Designing a nanobody against a Myxococcia MoaD/ThiS family protein

This site on a MoaD/ThiS family protein from Myxococcia poses a mixed chemical problem. Exposed hydrophobic side chains lie among arginines, next to a glycine-rich tail that offers little but backbone. Covering a greasy surface is favorable, but taking water away from the neighboring charges and peptide groups has a cost.

Target sequence: MCWQTWRTILKVKASFFGPIKRPWPEQSRQLEVGEGCTVEQLLSGLGYSPQDMRRVAVVRNGKRASLGTGLEEGDDLRFVLLAGGG

Starting nanobody (VHH): EVQLVESGGGLVQTGGSLRLSCTASGSTSDILFMGWYRQVPGTQYELVAGIFNDGDLLYEDSVKGRFTISRDNAKNTLYLQMNSLKPEDTGMYYCAGVLLRTLKHSWGQGTQVTVSS

The two are predicted to dock like this:
Amino acid sequence: MCWQTWRTILKVKASFFGPIKRPWPEQSRQLEVGEGCTVEQLLSGLGYSPQDMRRVAVVRNGKRASLGTGLEEGDDLRFVLLAGGG
Amino acid sequence: EVQLVESGGGLVQTGGSLRLSCTASGSTSDILFMGWYRQVPGTQYELVAGIFNDGDLLYEDSVKGRFTISRDNAKNTLYLQMNSLKPEDTGMYYCAGVLLRTLKHSWGQGTQVTVSS
């Protein structure tokens, strides 16, 4: 789990776009995660299911990233729901 | 800042084929994702197929093996080849693009696909 406190801590910013259910009411928040954490592990720890993740695009530092992308100090992560809710 | 124009819809019998086109104009270099969505009136939009700016593809399970998405970057045109059409594929088909800078969908006006039995 990327939330273990015994690892080196990274600070990343996470923002949510579109009609995705957010883990908090504000659009973005700074998070502290363990070194070696991936995008997928971050989202899992925030309560997103594998089904949710199939319909979300991840933008890391202005470029598309995969769920397996390792997080780094200062990352700007943006998540957008691709599947439509009308 | 991106405009999308669809074409290629129509009436076709079960088992037939159609090819949808969507031409993008404006700030097209900023597109993260282009996709085809469909809706039966009174229902939510369903993502049918899409392509990311890095070439990754996404298909709904119900269309895999029957539909093929492709893109002509020189023409800024997204194509959806729809084969082995079923009455369940009937709906209004919309092209949409998600811009990298805004992460908002820009929508076309839609093209009707009707599959008769």

All structures and outcomes here are computed, not measured. Each variant makes one edit to the baseline, meaning the best design so far. Numbering is sequential along each chain and follows no antibody scheme, and residues belong to the nanobody unless marked as the target's.

1. L58→Y changes a CDR2 leucine that only grazes target R54 and L82. The modelled interaction gets stronger, and this variant becomes the baseline. The tyrosine lies against target R54 and R55 and hydrogen-bonds to the latter. A ring tipped with a hydroxyl probably suits arginines, which offer both a packing surface and polar groups.

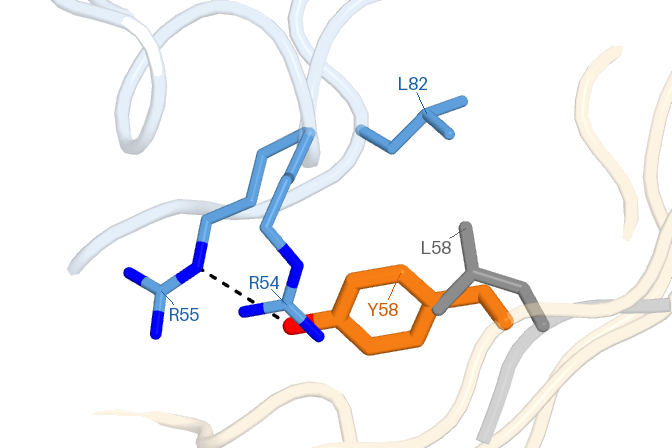
L58→Y beside target R54, R55 and L82, with the old side chain gray, the new one orange and target residues blue. The close-ups each come from a single predicted structure, whose polar contacts are dashed; the discussion ignores those that don't recur across predictions.

2. L103→V shortens a CDR3 leucine resting on the target's strand residues F17, R78 and V80. The variant is predicted to bind far worse and is dropped. No reliable binding arrangement emerges, so the explanation is tentative: valine may be too short to span this patch.

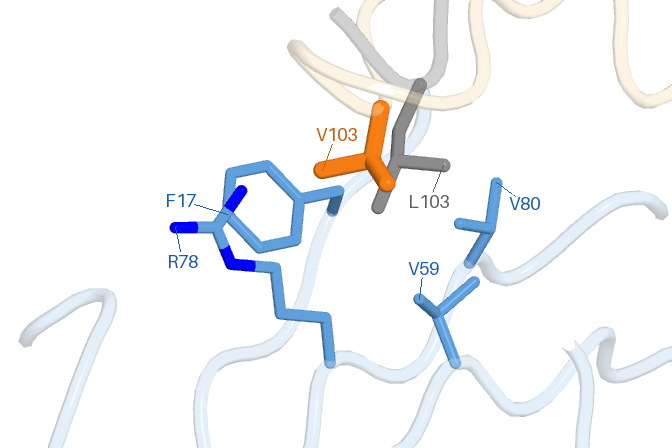
L103→V with target F17, V59, R78 and V80.

3. H105→M replaces a CDR3 histidine that touches target L82 and hydrogen-bonds to its backbone. This is expected to hurt, so histidine stays. Methionine merely brushes target L81 and L82. Its side chain cannot donate a hydrogen bond, which likely makes it a poor partner for exposed backbone.

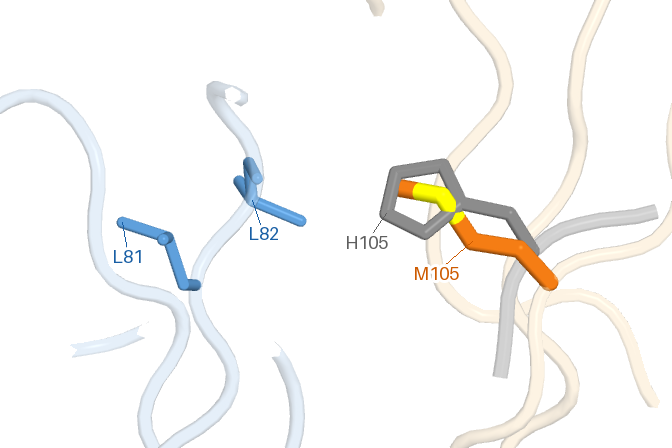
H105→M next to target L81 and L82.

4. F52→W enlarges a CDR2 ring seated against target A57, R64 and L82. Binding is much less likely, by the model, and the baseline stands. Tryptophan keeps those neighbors, but D56 stops packing against target R64, and H105 loses its packing and backbone bond with target L82. The double ring may crowd the surrounding interface out of position.

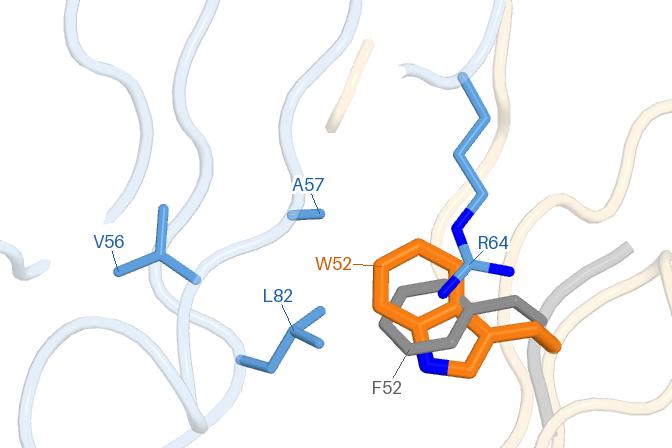
F52→W among target V56, A57, R64 and L82.

5. H105→R again replaces the histidine that contacts target L82 and bonds to its backbone. Predicted binding is about the same, and the edit is not kept. Arginine hydrogen-bonds to the backbone of target L82 and A83 and reaches target P19. Set beside methionine, this suggests that hydrogen bonding matters more here than the ring itself.

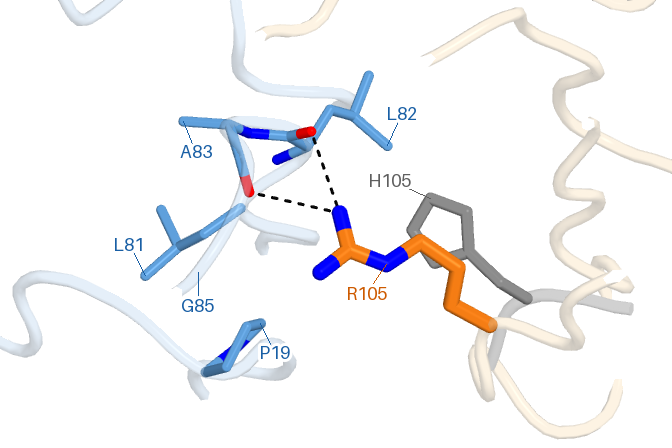
H105→R with target P19, L81, L82, A83 and G85.

6. D56→L puts a hydrophobe in place of a CDR2 aspartate that lies against target R64 and forms a salt bridge with it. The modelled interaction gets far weaker, so aspartate remains. The nanobody docks differently, with the leucine against target G62 and R78. The charge pair probably helps set the original orientation.

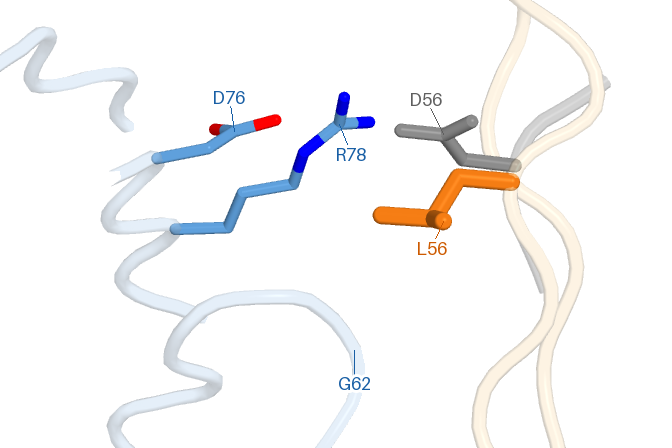
D56→L near target G62, D76 and R78, with the old binder overlaid on the new pose.

7. F33→Y adds a hydroxyl to a CDR1 ring in contact with target L82. The edit is expected to hurt badly and is discarded. The ring still meets that leucine, but H105 loses its packing and backbone bond there, and the backbone of Y59 loses its hydrogen bond to target R54. Making room for the hydroxyl may shift the binding face.

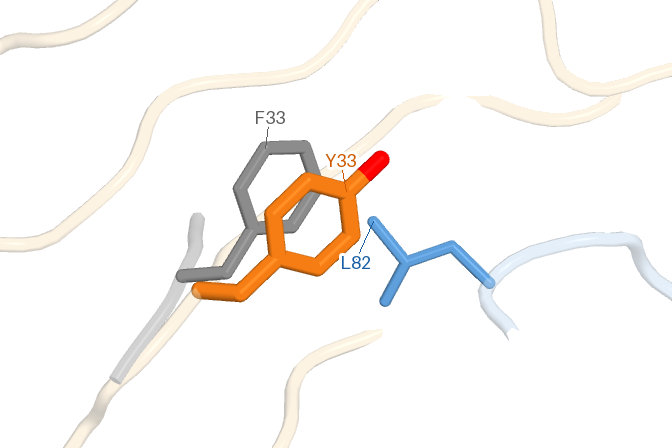
F33→Y beside target L82.

8. F52→M swaps the ring touching target A57, R64 and L82 for a flexible chain. This variant is predicted to bind worse and is set aside. Methionine retains target A57 and R64 but misses target L82. The packing of D56 against target R64 and the bond from H105 to the target backbone also disappear. A flat ring seems to fill this space better.

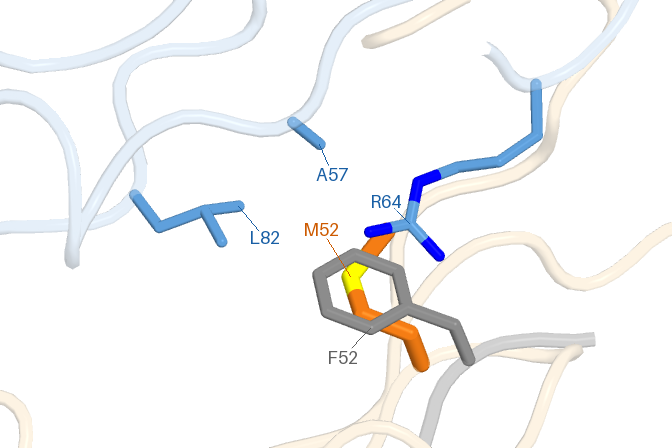
F52→M with target A57, R64 and L82.

9. V98→Y introduces a large aromatic where a CDR3 valine meets target V80. By the model, the variant is far less likely to bind, and the baseline is unchanged. The nanobody cannot be placed with confidence, plausibly because tyrosine is too bulky for the gap.

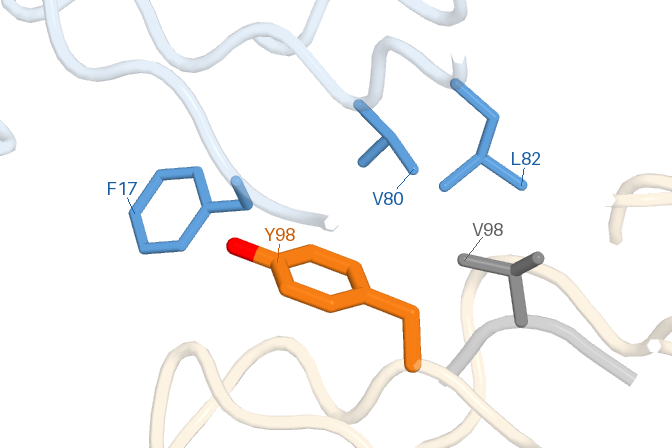
V98→Y near target F17, V80 and L82.

10. D56→T exchanges the aspartate paired with target R64 for a small, neutral, polar residue. Predicted binding falls sharply, and the edit is rejected. There is no dependable complex to inspect, but polarity alone apparently cannot replace the negative charge.

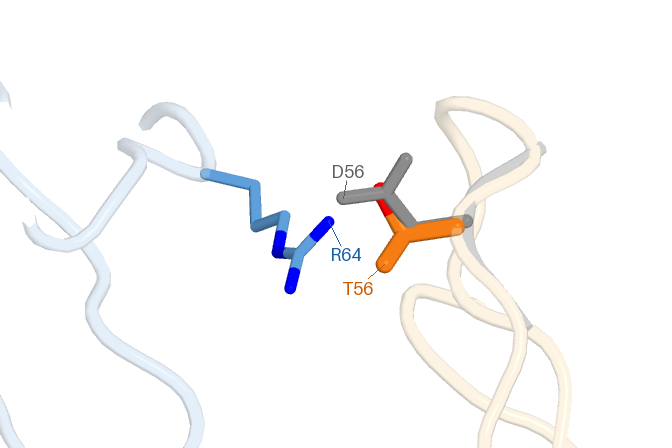
D56→T beside target R64, with the variant overlaid on the earlier design's pose.

11. L103→D places an acid where leucine contacts target F17, R78 and V80. The modelled interaction is much weaker, so leucine stays. No convincing docking is found. Although target R78 offers a positive charge, burying a carboxylate against its hydrophobic neighbors probably costs more than a salt bridge could repay.

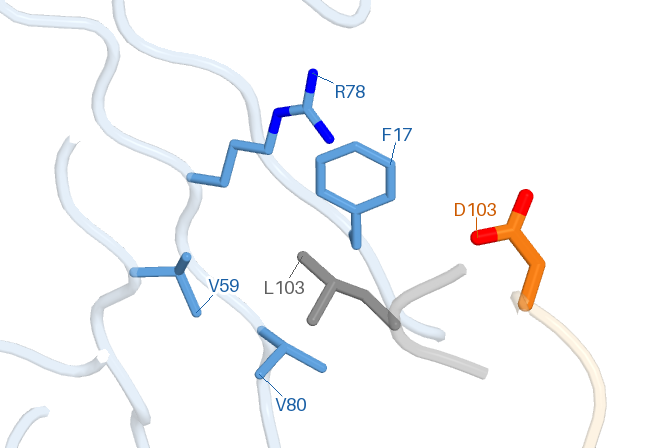
L103→D with target F17, V59, R78 and V80, the variant overlaid on the earlier design's pose.

12. V98→I adds one carbon to the valine touching target V80. The variant is predicted to bind better, and I98 joins Y58 in the baseline. Isoleucine now leans on target L82, while H105 gives up its packing there. A modest aliphatic extension likely fills space that cannot accommodate tyrosine.

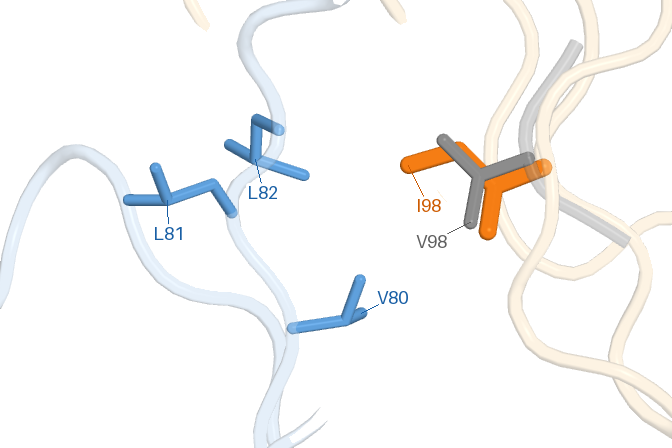
V98→I alongside target V80, L81 and L82.

13. Y58→I removes the tyrosine, which in the current baseline rests against target L82. The change is expected to hurt and is not carried forward. Isoleucine hardly reaches that leucine. Elsewhere, L47 loses target L82 and H105 loses its packing with target G84, although I98 gains target V80. Like the original leucine, isoleucine may lack the reach and polarity this spot favors.

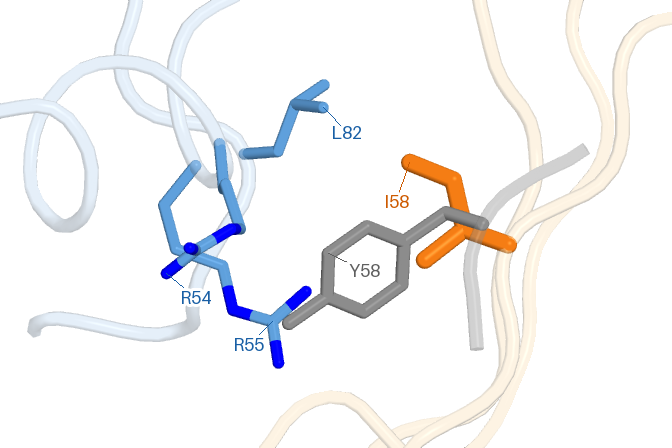
Y58→I with target R54, R55 and L82.

14. F33→N trades the ring against target L82 for a small amide. Binding becomes far less likely in the model, and phenylalanine is retained. The prediction settles on no trustworthy arrangement. Presumably asparagine is too small and polar to cover the target's leucine.

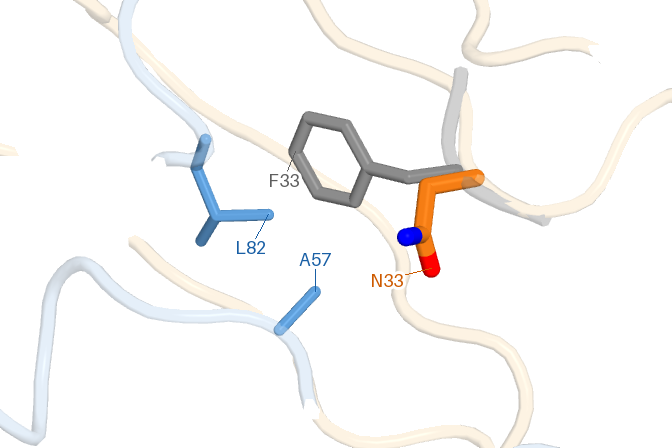
F33→N near target A57 and L82, with the variant overlaid on the earlier design's pose.

15. N53→T alters a CDR2 asparagine in only glancing contact with target R64. The modelled interaction weakens, leaving the baseline as it is. Threonine makes no consistent target contact, and L32 loses its packing against target V59. Direct contacts explain little here, though a branched side chain might alter the loop's shape.

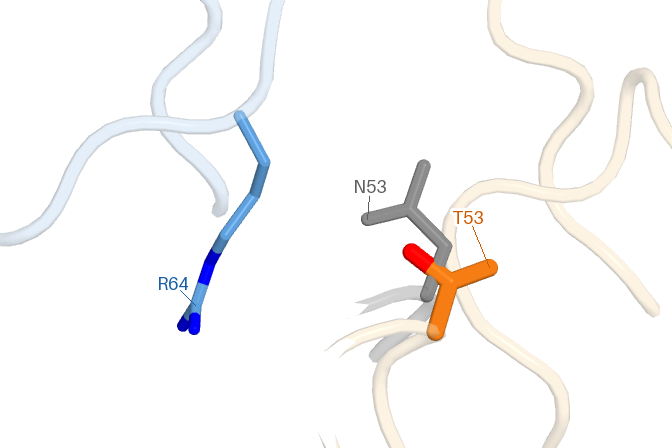
N53→T near target R64.

16. Y59→F removes the hydroxyl from a CDR2 tyrosine that just skims target R54. Predicted binding is essentially unchanged, and tyrosine stays. Phenylalanine makes the same marginal contact, suggesting that the hydroxyl contributes little.

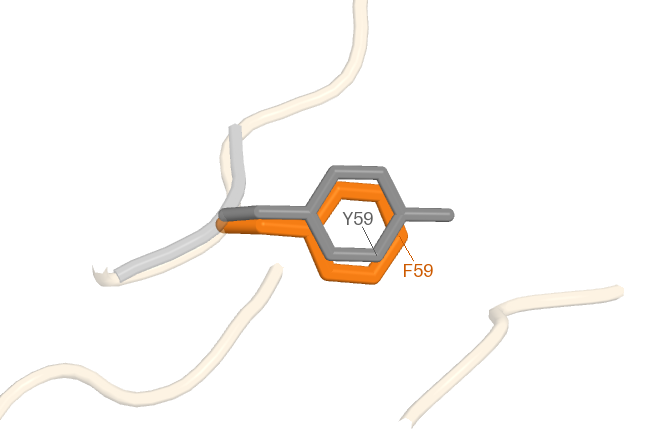
Y59→F, with no target residue close enough to be drawn.

17. F52→Y adds a hydroxyl to the ring lying against target A57, R64 and L82. This is expected to help, and Y52 enters the baseline. The ring keeps the same partners, so the contacts do not explain the gain. Tyrosine may preserve the single-ring fit that tryptophan and methionine lack while better suiting the polar surroundings of target R64.

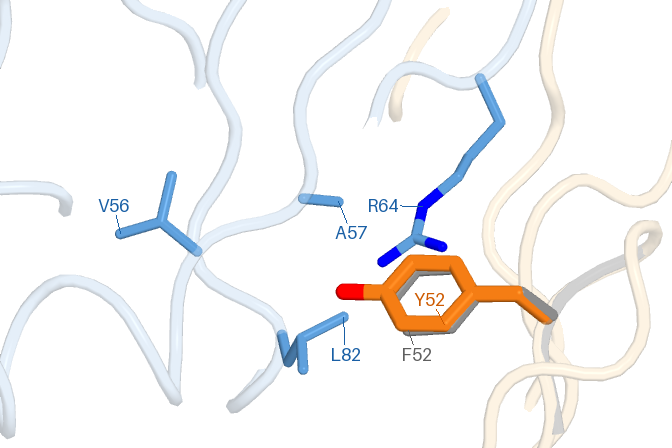
F52→Y among target V56, A57, R64 and L82.

18. F33→L substitutes a smaller hydrophobe for the ring on target L82. The variant is predicted to bind worse and is dropped. Leucine scarcely reaches its partner, Y37 loses its packing with target L82, and Y58 loses its packing with target R54. Y45 moves from target G86 to G84, where it gains a backbone-to-backbone hydrogen bond. Hydrophobicity without the ring's reach seems insufficient.

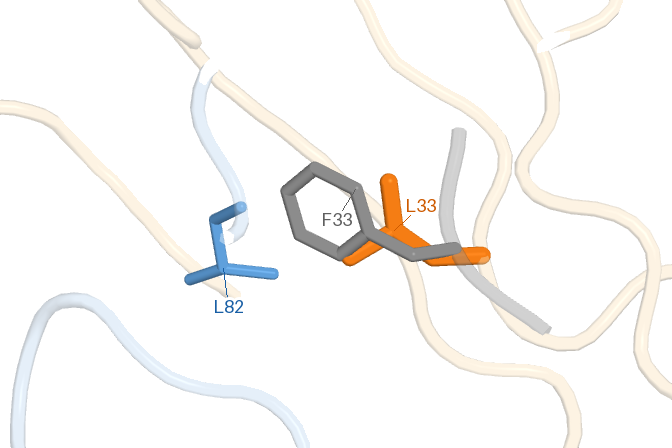
F33→L beside target L82.

19. D56→R reverses the charge of the aspartate salt-bridged to target R64. The modelled interaction gets much weaker, and the baseline holds. No credible complex results. Repulsion between the arginines is plausible, though the leucine and threonine variants suggest that losing the acid is damaging enough.

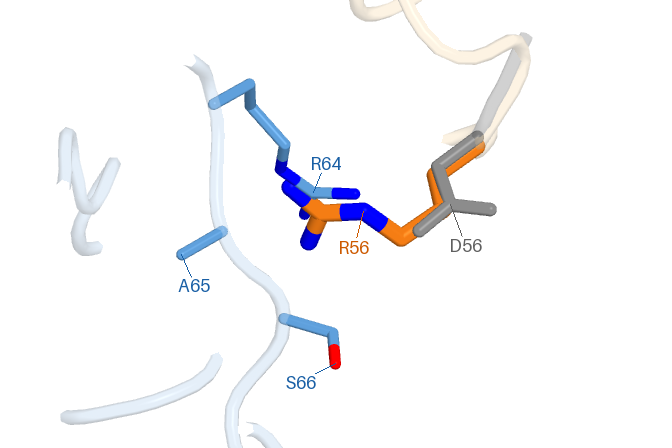
D56→R near target R64, A65 and S66, with the variant overlaid on the earlier design's pose.

The best design overall is variant 17, which carries L58→Y, V98→I and F52→Y. It is predicted to bind far better than the starting nanobody, and its interface is modelled with confidence.

Final sequence: EVQLVESGGGLVQTGGSLRLSCTASGSTSDILFMGWYRQVPGTQYELVAGIYNDGDLYYEDSVKGRFTISRDNAKNTLYLQMNSLKPEDTGMYYCAGILLRTLKHSWGQGTQVTVSS

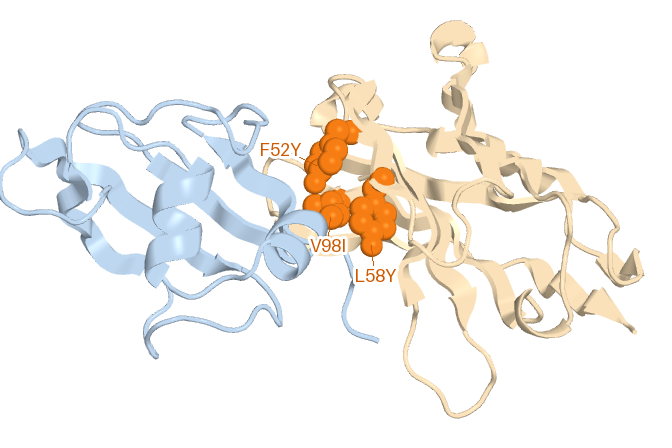
The whole final complex, with the target pale blue, the binder pale orange and side chains that differ from the start as orange spheres.

The predictions favor a binder that surrounds target L82 with closely fitted side chains, here F33, Y37, L47, Y52, Y58 and I98. Among the residues tried, position 33 prefers phenylalanine, position 52 a single aromatic ring (ideally tyrosine), and position 98 a compact aliphatic (ideally isoleucine). Leucine at 103 covers the neighboring patch around target F17 and V80.

Around that core, the predictions favor partners for the arginines and the tail. Aspartate at 56 pairs with target R64, tyrosine at 58 engages target R54 and R55, and a hydrogen-bond donor at 105, histidine or arginine, holds the tail's backbone. D54, E60 and D61 also form modelled salt bridges with target R64, R55 and R54 respectively, although no variant tests them.

By the same predictions, the things to avoid are losing the acid at 56, oversized rings at 52 or 98, a shorter or acidic residue at 103, and added polarity or lost reach at 33. Smaller penalties come with methionine at 52 or 105, an aliphatic at 58 and threonine at 53. Each position needs judging in its own surroundings, since the same added hydroxyl is expected to help at 52 and to hurt badly at 33.